# Side-chain changes in a minibinder against a universal stress protein

The target is a universal stress protein from Nocardioides pantholopis.

Target sequence: MKLILIGIDGSTTASAAATRAADLASRYGARLHVVCVHRPDSEGRGRVSDAERALAVVQEERARLLAFHDDITIDALPGRPAEVLVEQAADLDADLVVVGNRRLQSPLRGLGSIAGAVTHHAECDVYVVHTT

Starting minibinder sequence: SRYRRYRELKERLEELLRERLPGYKPDVNYDSDPSGNEYLLIYLARTSDALPAEEIARVVREVAPEYEVEKMLRRGDRVYFKFIRRRRPLQ

Computed backbone of the complex, before any changes:
């Protein structure tokens, strides 16, 4: 196992999944690649764009995750979350994609939309972290 | 993939910027807009030293000549250098 991909959005659910991903990366001696997906720029002059906010999110998460693993790279990318994660997994030849899924979802409802779409479309293994 | 060129640029830009700007840790990221323009944003941790804007612009011109300087933005302790690749306007 050489590369683990994790998608985050600044939520505590995503941070819990990222901690699990960092622990796995440390155990395998793998690179952890952390991605935050955001909307394309909407022409906000002088304003903080979604891209700027997404980069801040991954920078903060990298800083936090260094307590668990040392080989961490980050990206903030425009697009739809599941599509971007699937494309990045293929582009980077990821061995594993880690996604969070809230524990409050019942078995009758299945996975959340992002976790479900990544699981359905990814060409590599997917690890769904159920959180509360 | 649509991110292949960006990923190549990010790797090369971060490598060169670390080499030429020791003491800074640049993070390069990407954006687009509905008009089809593409952007590189280069983030540096804010320091008390003078900002190396000319060296950053030189490195981007060497590696990614399709991008040109658009602006510099200050967000608290962070400084962002924004470069644009304009979609061709003629069709």
């Amino acid at each position: 196992m050489k590369l683990i991909l994790i998608g985050i959005d600044g939520s505590t659910t995503a941070s819990a999944a990222a901690t699990r991903a960092a622990d796995l990366a440390s155990r395998y001696g793998a690179r952890l690649h952390v991605v935050c997906v955001h909307r394309p720029d909407s022409e906000g002059r002088g304003r903080v764009s979604d891209a700027e906010r997404a980069l801040a999110v991954v920078q903060e998460e990298r800083a936090r995750l260094l307590a668990f693993h040392d080989d961490i790279t980050i990206d903030a990318l425009p697009g739809r979350p599941a599509e971007v994660l699937v494309e990045q997994a293929a582009d980077l030849d990821a061995d594993l994609v880690v996604v969070g899924n809230r524990r409050l979802q019942s078995p009758l409802r299945g996975l959340g939309s992002i976790a479900g779409a990544v699981t359905h479309h990814a060409e590599c293994d997917v690890y769904v972290v159920h959180t509360t | 993939s649509r991110y292949r060129r960006y990923r190549e640029l990010k790797e090369r830009l971060e490598e060169l910027l670390r080499e030429r700007l020791p003491g800074y840790k640049p993070d390069v990221n990407y954006d687009s807009d509905p008009s089809g323009n593409e952007y590189l944003l280069i983030y540096l941790a804010r320091t008390s030293d003078a900002l190396p804007a000319e060296e950053i612009a030189r490195v981007v011109r060497e590696v990614a000549p399709e991008y040109e300087v658009e602006k510099m933005l200050r967000r608290g302790d962070r400084v962002y250098f924004k470069f644009i690749r304009r979609r061709r306007p003629l069709q």

All structures and binding effects described here are computed predictions, and none has been measured.

## 1. D31→N

The change D31→N, in the binder's first strand, is predicted to impair binding severely. In the starting design, the aspartate lies against target H38, D41 and A51 and forms a hydrogen bond to the D41 backbone. An amide would remove the repulsion between the neighbouring acids, yet the variant cannot be placed reliably on the target. The contacts do not explain so large a loss. The starting design remains the current lead.

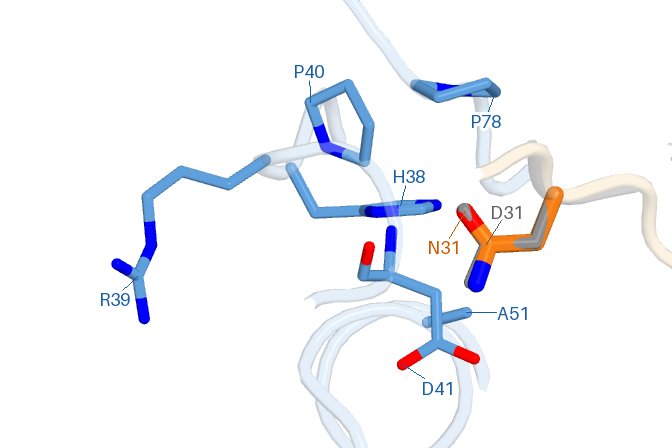
D31→N laid onto the earlier pose near target H38, D41 and A51, with the old side chain gray, the new one orange and target residues blue. Only one of the repeated predictions is pictured each time, with dashes for its possible hydrogen bonds; only those that persist from model to model count as bonds in the text.

## 2. V28→M

With V28→M, also in the first strand, the design is predicted to bind better. The valine only grazes target D75, and the methionine just reaches target L55. Meanwhile, binder Y6 loses its hydrogen bond and packing with target D75, and binder K10 stops packing there too. Nothing in these contacts accounts for the gain. The variant becomes the current lead.

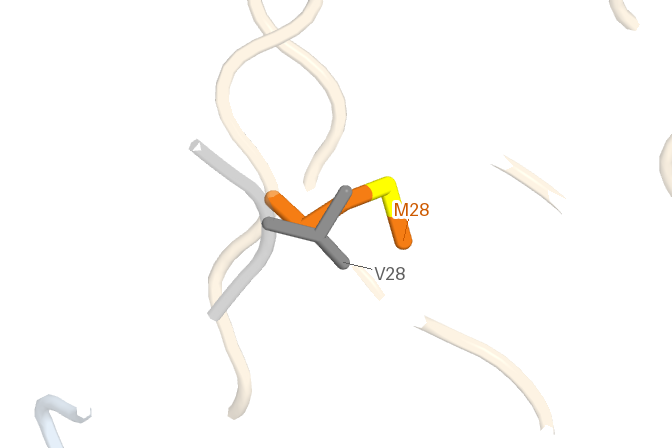
V28→M, with no target residue close enough to be drawn.

## 3. D27→E

Lengthening a first-strand acid through D27→E leaves predicted binding about the same. Aspartate and glutamate each form a hydrogen bond with target Q59. The glutamine amide can apparently donate to a carboxylate at either reach, so the extra methylene brings no evident benefit or cost. The current lead keeps D27.

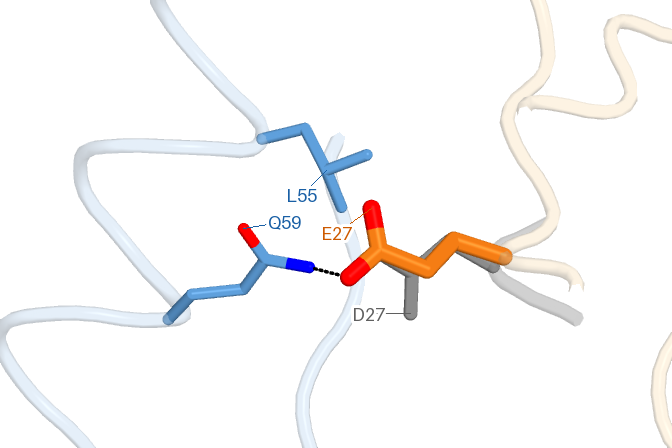
D27→E beside target L55 and Q59.

## 4. D31→S

The D31→S variant is predicted to bind worse. Serine gives up the hydrogen bond to the target D41 backbone and only brushes target H38, R47, V48, A51 and P78. Its binder neighbour S32 also loses a main-chain hydrogen bond with target D41. Gains elsewhere, including a salt bridge from binder D27 to target R62, do not compensate. Since asparagine also fares badly, aspartate may be particularly suited to holding this stretch against the target loop, and it stays.

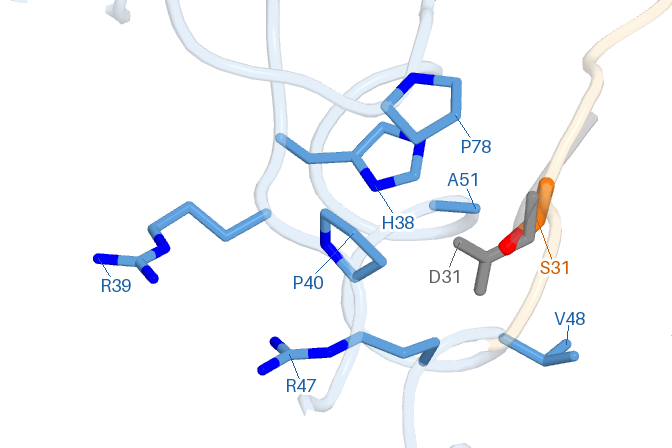
D31→S among target H38, R47, V48, A51 and P78.

## 5. R7→N

In the binder's first helix, R7→N is predicted to improve binding. Arginine forms a salt bridge with target D75, hydrogen-bonds to Q88 and rests against L92. Asparagine gives up the salt bridge, keeps the Q88 and L92 contacts and adds a hydrogen bond to target D91. Binder Y6 and K10 also recover their lost contacts with target D75. A compact polar group plausibly serves the target helix while leaving D75 to these neighbours. N7 joins M28 in the current lead.

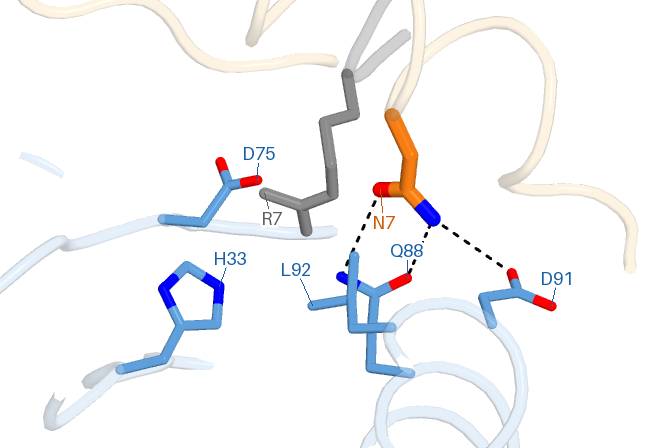
R7→N with target D75, Q88, D91 and L92.

## 6. Y30→M

Predicted binding is essentially unchanged by Y30→M in the first strand. Methionine covers target L77 and P78 as tyrosine does, and a backbone hydrogen bond to target H38 appears. This nonpolar patch seems to accept a flexible chain as readily as an aromatic ring. The change is not adopted.

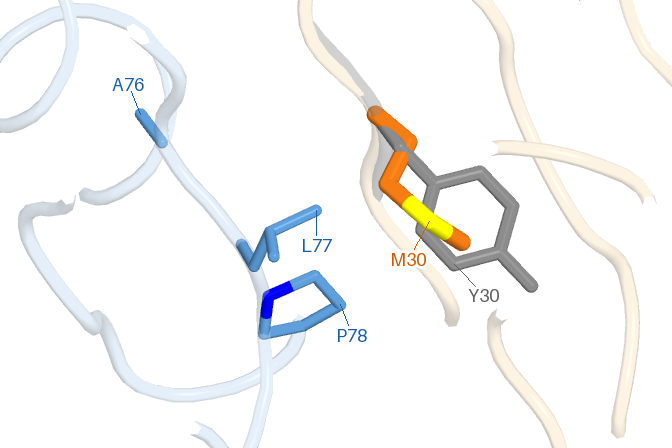
Y30→M next to target A76, L77 and P78.

## 7. N7→M

The helix variant N7→M is predicted to bind far worse. It has no dependable bound arrangement, so methionine's contacts cannot be described. Its side chain could in principle pack against target L92, but it cannot reproduce the amide's hydrogen bonds to target Q88 and D91. Leaving those polar groups without a partner is a likely cost, and N7 is retained.

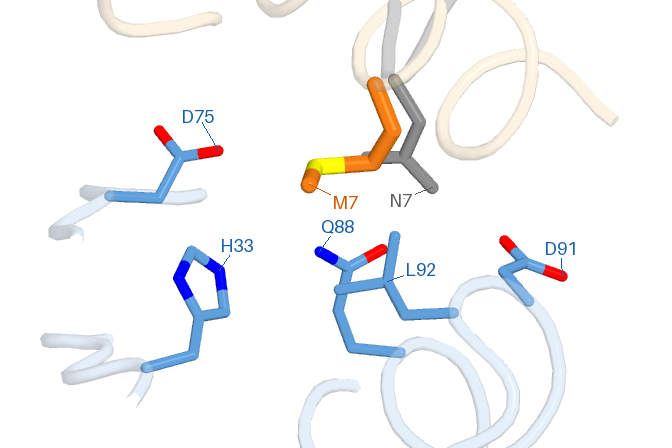
N7→M laid onto the earlier pose, with target Q88, D91 and L92.

## 8. N29→L

N29→L, in the first strand, makes little difference to predicted binding. Asparagine hydrogen-bonds to the backbone of target A51 and lies against L55 and A76. Leucine, similar in size but nonpolar, packs against target A51 and L55. The hydrogen bond therefore appears dispensable, or at least replaceable by hydrophobic contact. The current lead is unchanged.

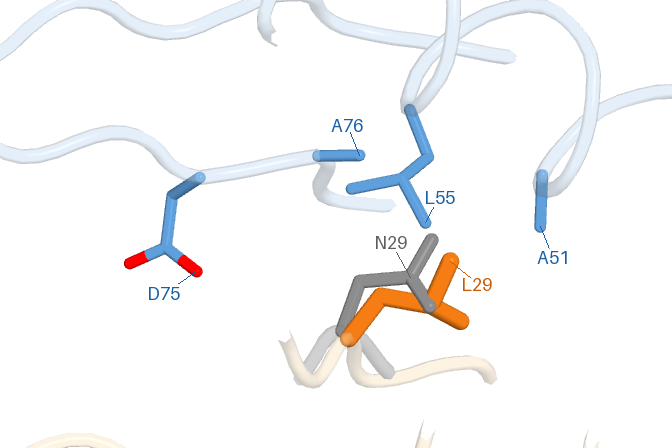
N29→L facing target A51, L55 and A76.

## 9. Y80→S

A variant carrying Y80→S, in the binder's fourth strand, is predicted to bind about as well as the current lead. The tyrosine ring rests on target E52, which serine scarcely reaches. Elsewhere, binder R18 comes near the similarly charged target R62. The ring's packing seems to contribute little, but removing it offers no advantage, so Y80 stays.

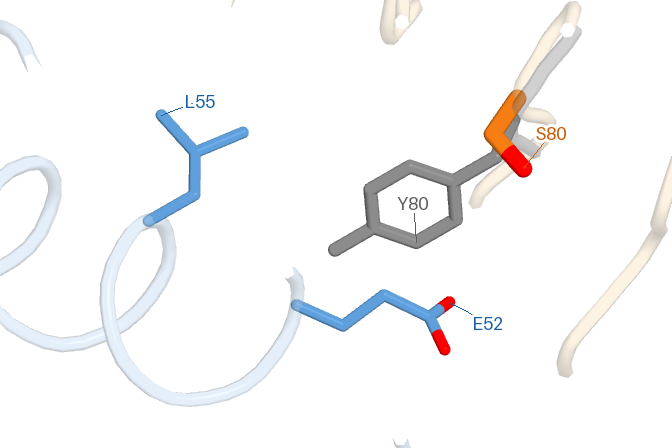
Y80→S near target E52 and L55.

## 10. N29→Y

N29→Y is predicted to impair binding greatly. Tyrosine still meets target L55 but lacks asparagine's contacts with A51 and A76. The disturbance extends to the binder helix: N7 loses its hydrogen bond to target D91, and K10 loses its links to the target I74 backbone and the D75 carboxylate. A new salt bridge from binder K82 to target D41 does not make up the difference. Because leucine is tolerated, bulk is a likelier cause than lost polarity. The variant is set aside.

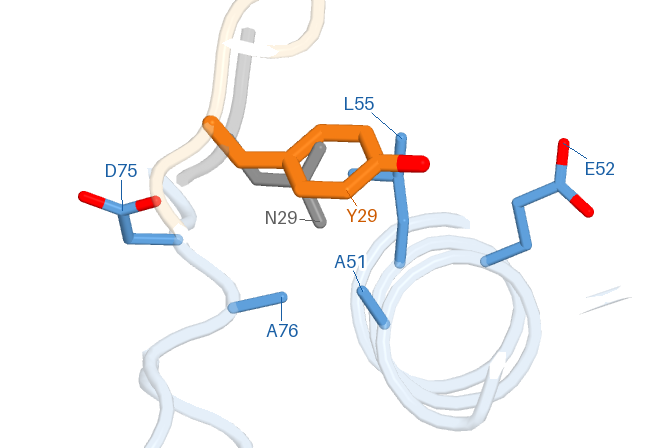
N29→Y with target A51, E52, L55, D75 and A76.

## 11. R78→F

With R78→F in the fourth strand, the design is predicted to bind much worse. Arginine donates a hydrogen bond to target Q59, whereas phenylalanine finds no lasting contact. The binder shifts on the target, and its R2 loses a salt bridge with target E83. The long polar side chain may help fix the orientation of the whole binder, and the current lead keeps it.

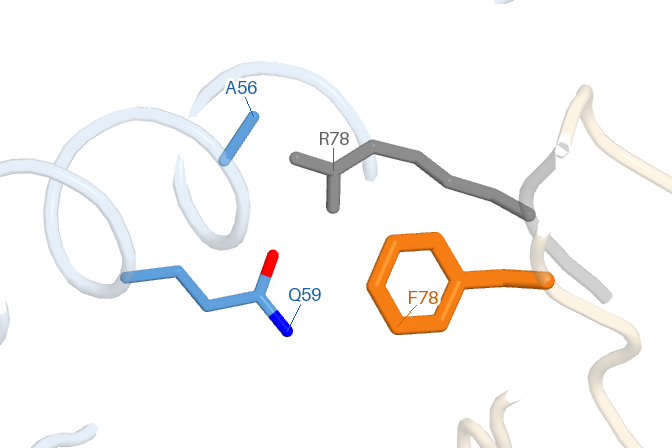
R78→F beside target A56 and Q59.

## 12. N7→L

The change N7→L is predicted to impair binding sharply, and no reliable complex emerges. Leucine is close to asparagine in size, but its side chain cannot hydrogen-bond to target Q88 or D91. Taken with the methionine result, this suggests that the site needs polarity and that hydrophobic contact with target L92 is not enough. N7 again stays.

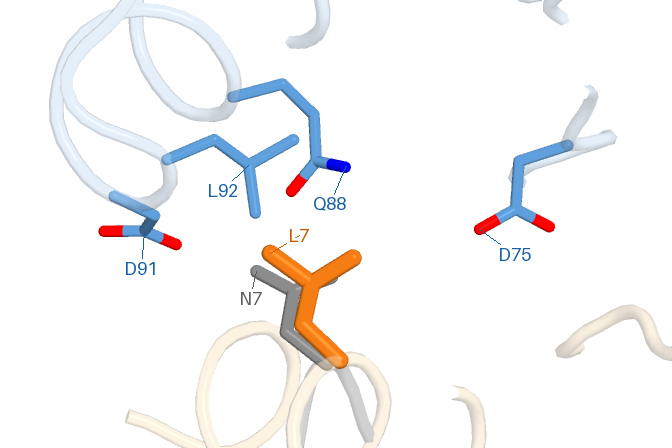
N7→L laid onto the earlier pose, near target D75, Q88, D91 and L92.

## 13. Y3→E

At the start of the first helix, Y3→E gives a variant predicted to bind far worse. Tyrosine lies across target L77, V84 and E87 and hydrogen-bonds to the P78 backbone. With glutamate, the binder's position becomes uncertain. The change removes both a broad packing surface and a hydrogen-bond donor, and would put negative charge beside target E87. Any of these could contribute, and Y3 is kept.

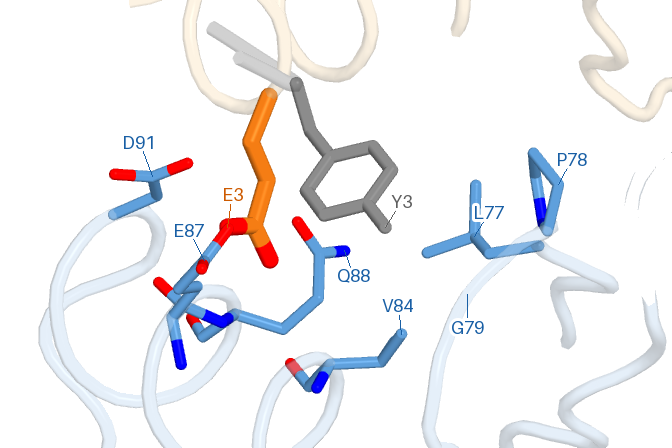
Y3→E laid onto the earlier pose, among target L77, P78, V84 and E87.

## 14. D27→S

Shortening the side chain through D27→S is predicted to impair binding. In the current lead, aspartate hydrogen-bonds to target Q59 and pairs with the charge of R62, while serine only skims target L55 and Q59. Binder R78 also loses its bond to target Q59, and binder N29 its packing against target A76. Given the earlier tolerance of glutamate, a carboxylate seems to be the useful feature. D27 remains.

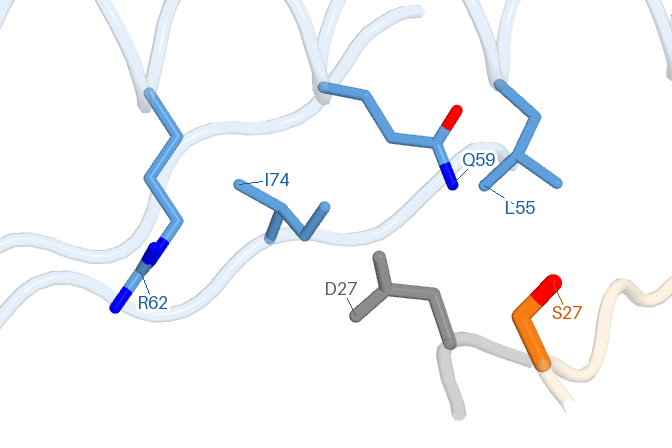
D27→S with target L55, Q59, R62 and I74.

## 15. R2→S

The R2→S variant, altered in the binder's N-terminal loop, is predicted to bind much worse. Arginine forms salt bridges with E83 and E87 on a target helix, and without it the binder has no well-defined placement. Serine has neither the charge nor the reach to span these acids, which suggests that the pairing anchors this end of the interface. The change is discarded.

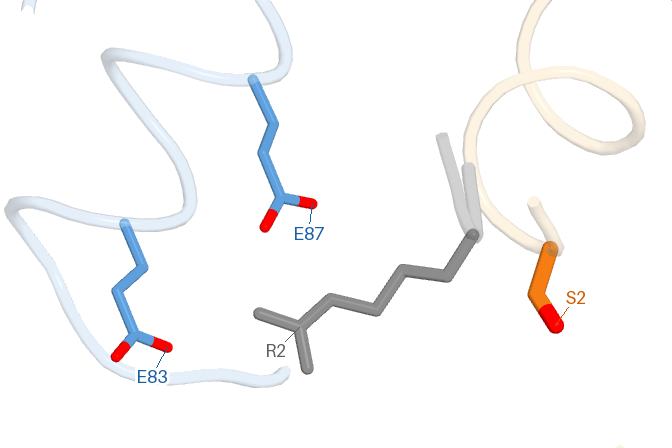
R2→S laid onto the earlier pose, opposite target E83 and E87.

## 16. Y80→K

Y80→K is predicted to impair binding heavily. A lysine might seem a natural partner for target E52, against which the tyrosine rests, but the variant yields no trustworthy bound structure. Loss of the ring is an insufficient explanation, since serine is tolerated. Added positive charge may be unwelcome on a binder sheet already bearing R75, R78 and K82, though the contacts do not establish this. Y80 is retained.

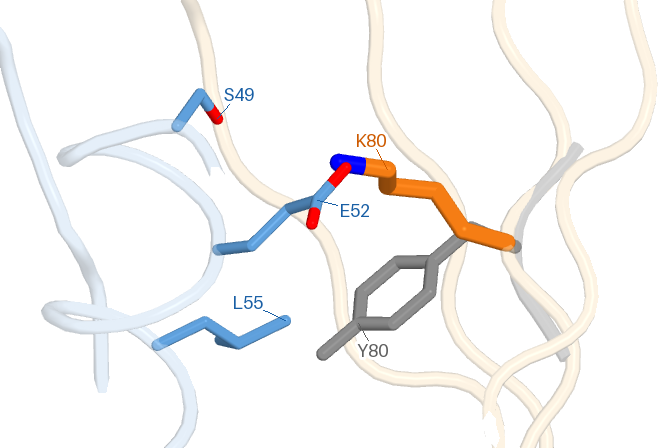
Y80→K laid onto the earlier pose, with target S49, E52 and L55.

## 17. N29→A

With N29→A, the design is predicted to bind better. Alanine keeps only the packing against target L55, but its neighbours gain. Binder Y30 forms a main-chain hydrogen bond with target A76 and a backbone hydrogen bond to target H38, while binder D27 packs against target I74. Binder K10 does lose its salt bridge with target D75.

A small side chain probably lets the binder strand settle against the target strand, a reading consistent with leucine's neutral effect and tyrosine's large penalty. A29 is carried forward with N7 and M28.

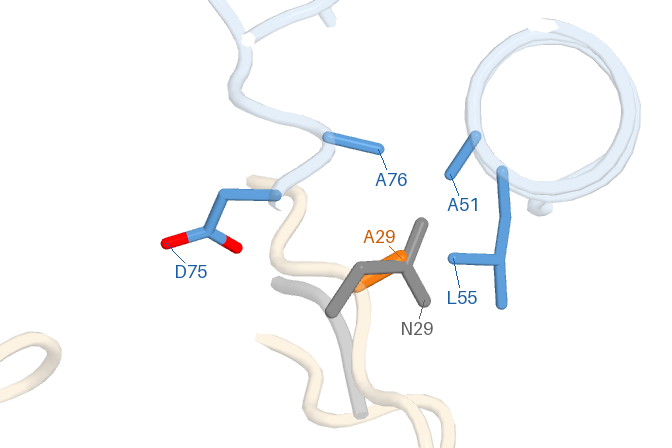
N29→A facing target A51, L55, D75 and A76.

## 18. Y30→M

Made now alongside A29, Y30→M leaves predicted binding about level with the current lead. Methionine preserves the backbone hydrogen bonds with target H38 and A76 and the packing against L77 and P78. Binder D33 and Y39 lose some packing against the target loop at D41, G44 and G46, at no evident cost. Backbone pairing and nonpolar coverage appear to matter more here than the ring itself. Y30 stays.

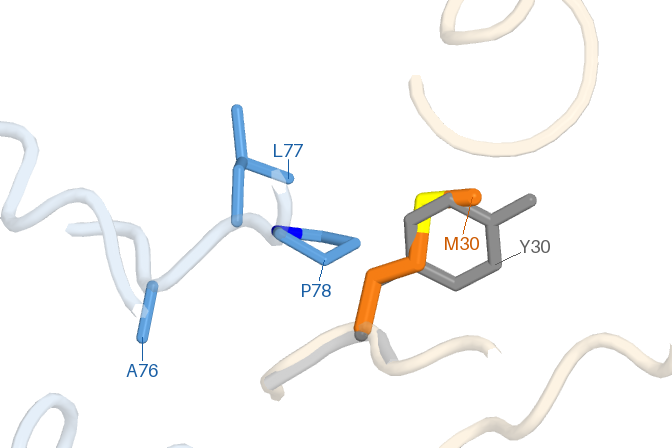
Y30→M against target A76, L77 and P78.

## The final design and what the target favors

The best design combines R7→N/V28→M/N29→A and is predicted to bind far better than the starting minibinder.

Final sequence: SRYRRYNELKERLEELLRERLPGYKPDMAYDSDPSGNEYLLIYLARTSDALPAEEIARVVREVAPEYEVEKMLRRGDRVYFKFIRRRRPLQ

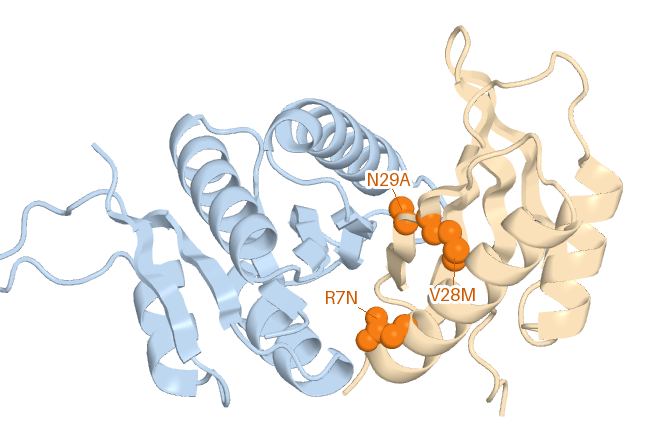
The final complex, with the target pale blue, the binder pale orange and the side chains that differ from the start shown as orange spheres.

Along the target helix from E83 to L92, the predictions favor closely matched chemistry. Binder position 2 suits an arginine that reaches target E83 and E87. Position 3 suits a tyrosine that covers target L77 and V84 and bonds to the P78 backbone. At position 7, facing target Q88, a compact amide does better than arginine and far better than methionine or leucine.

Along the target strand from I74 to P78, they favor backbone pairing, with a small residue at binder position 29 and either tyrosine or methionine at 30. Methionine is preferred to valine at 28, for reasons the contacts leave open. Acids flank this stretch: a carboxylate at binder position 27 faces target Q59 and R62, and aspartate at 31 meets the target loop at D41. Binder R78 gives target Q59 a further polar partner.

The predictions argue against a bulky ring at binder position 29, nonpolar replacements at 7 or 78, glutamate at 3, lysine at 80 and trimming to serine at 2, 27 or 31. They also caution against judging by a single charge pair: both neutralizing binder D31 near target D41 and placing a lysine near target E52 look helpful, yet both are predicted to impair binding.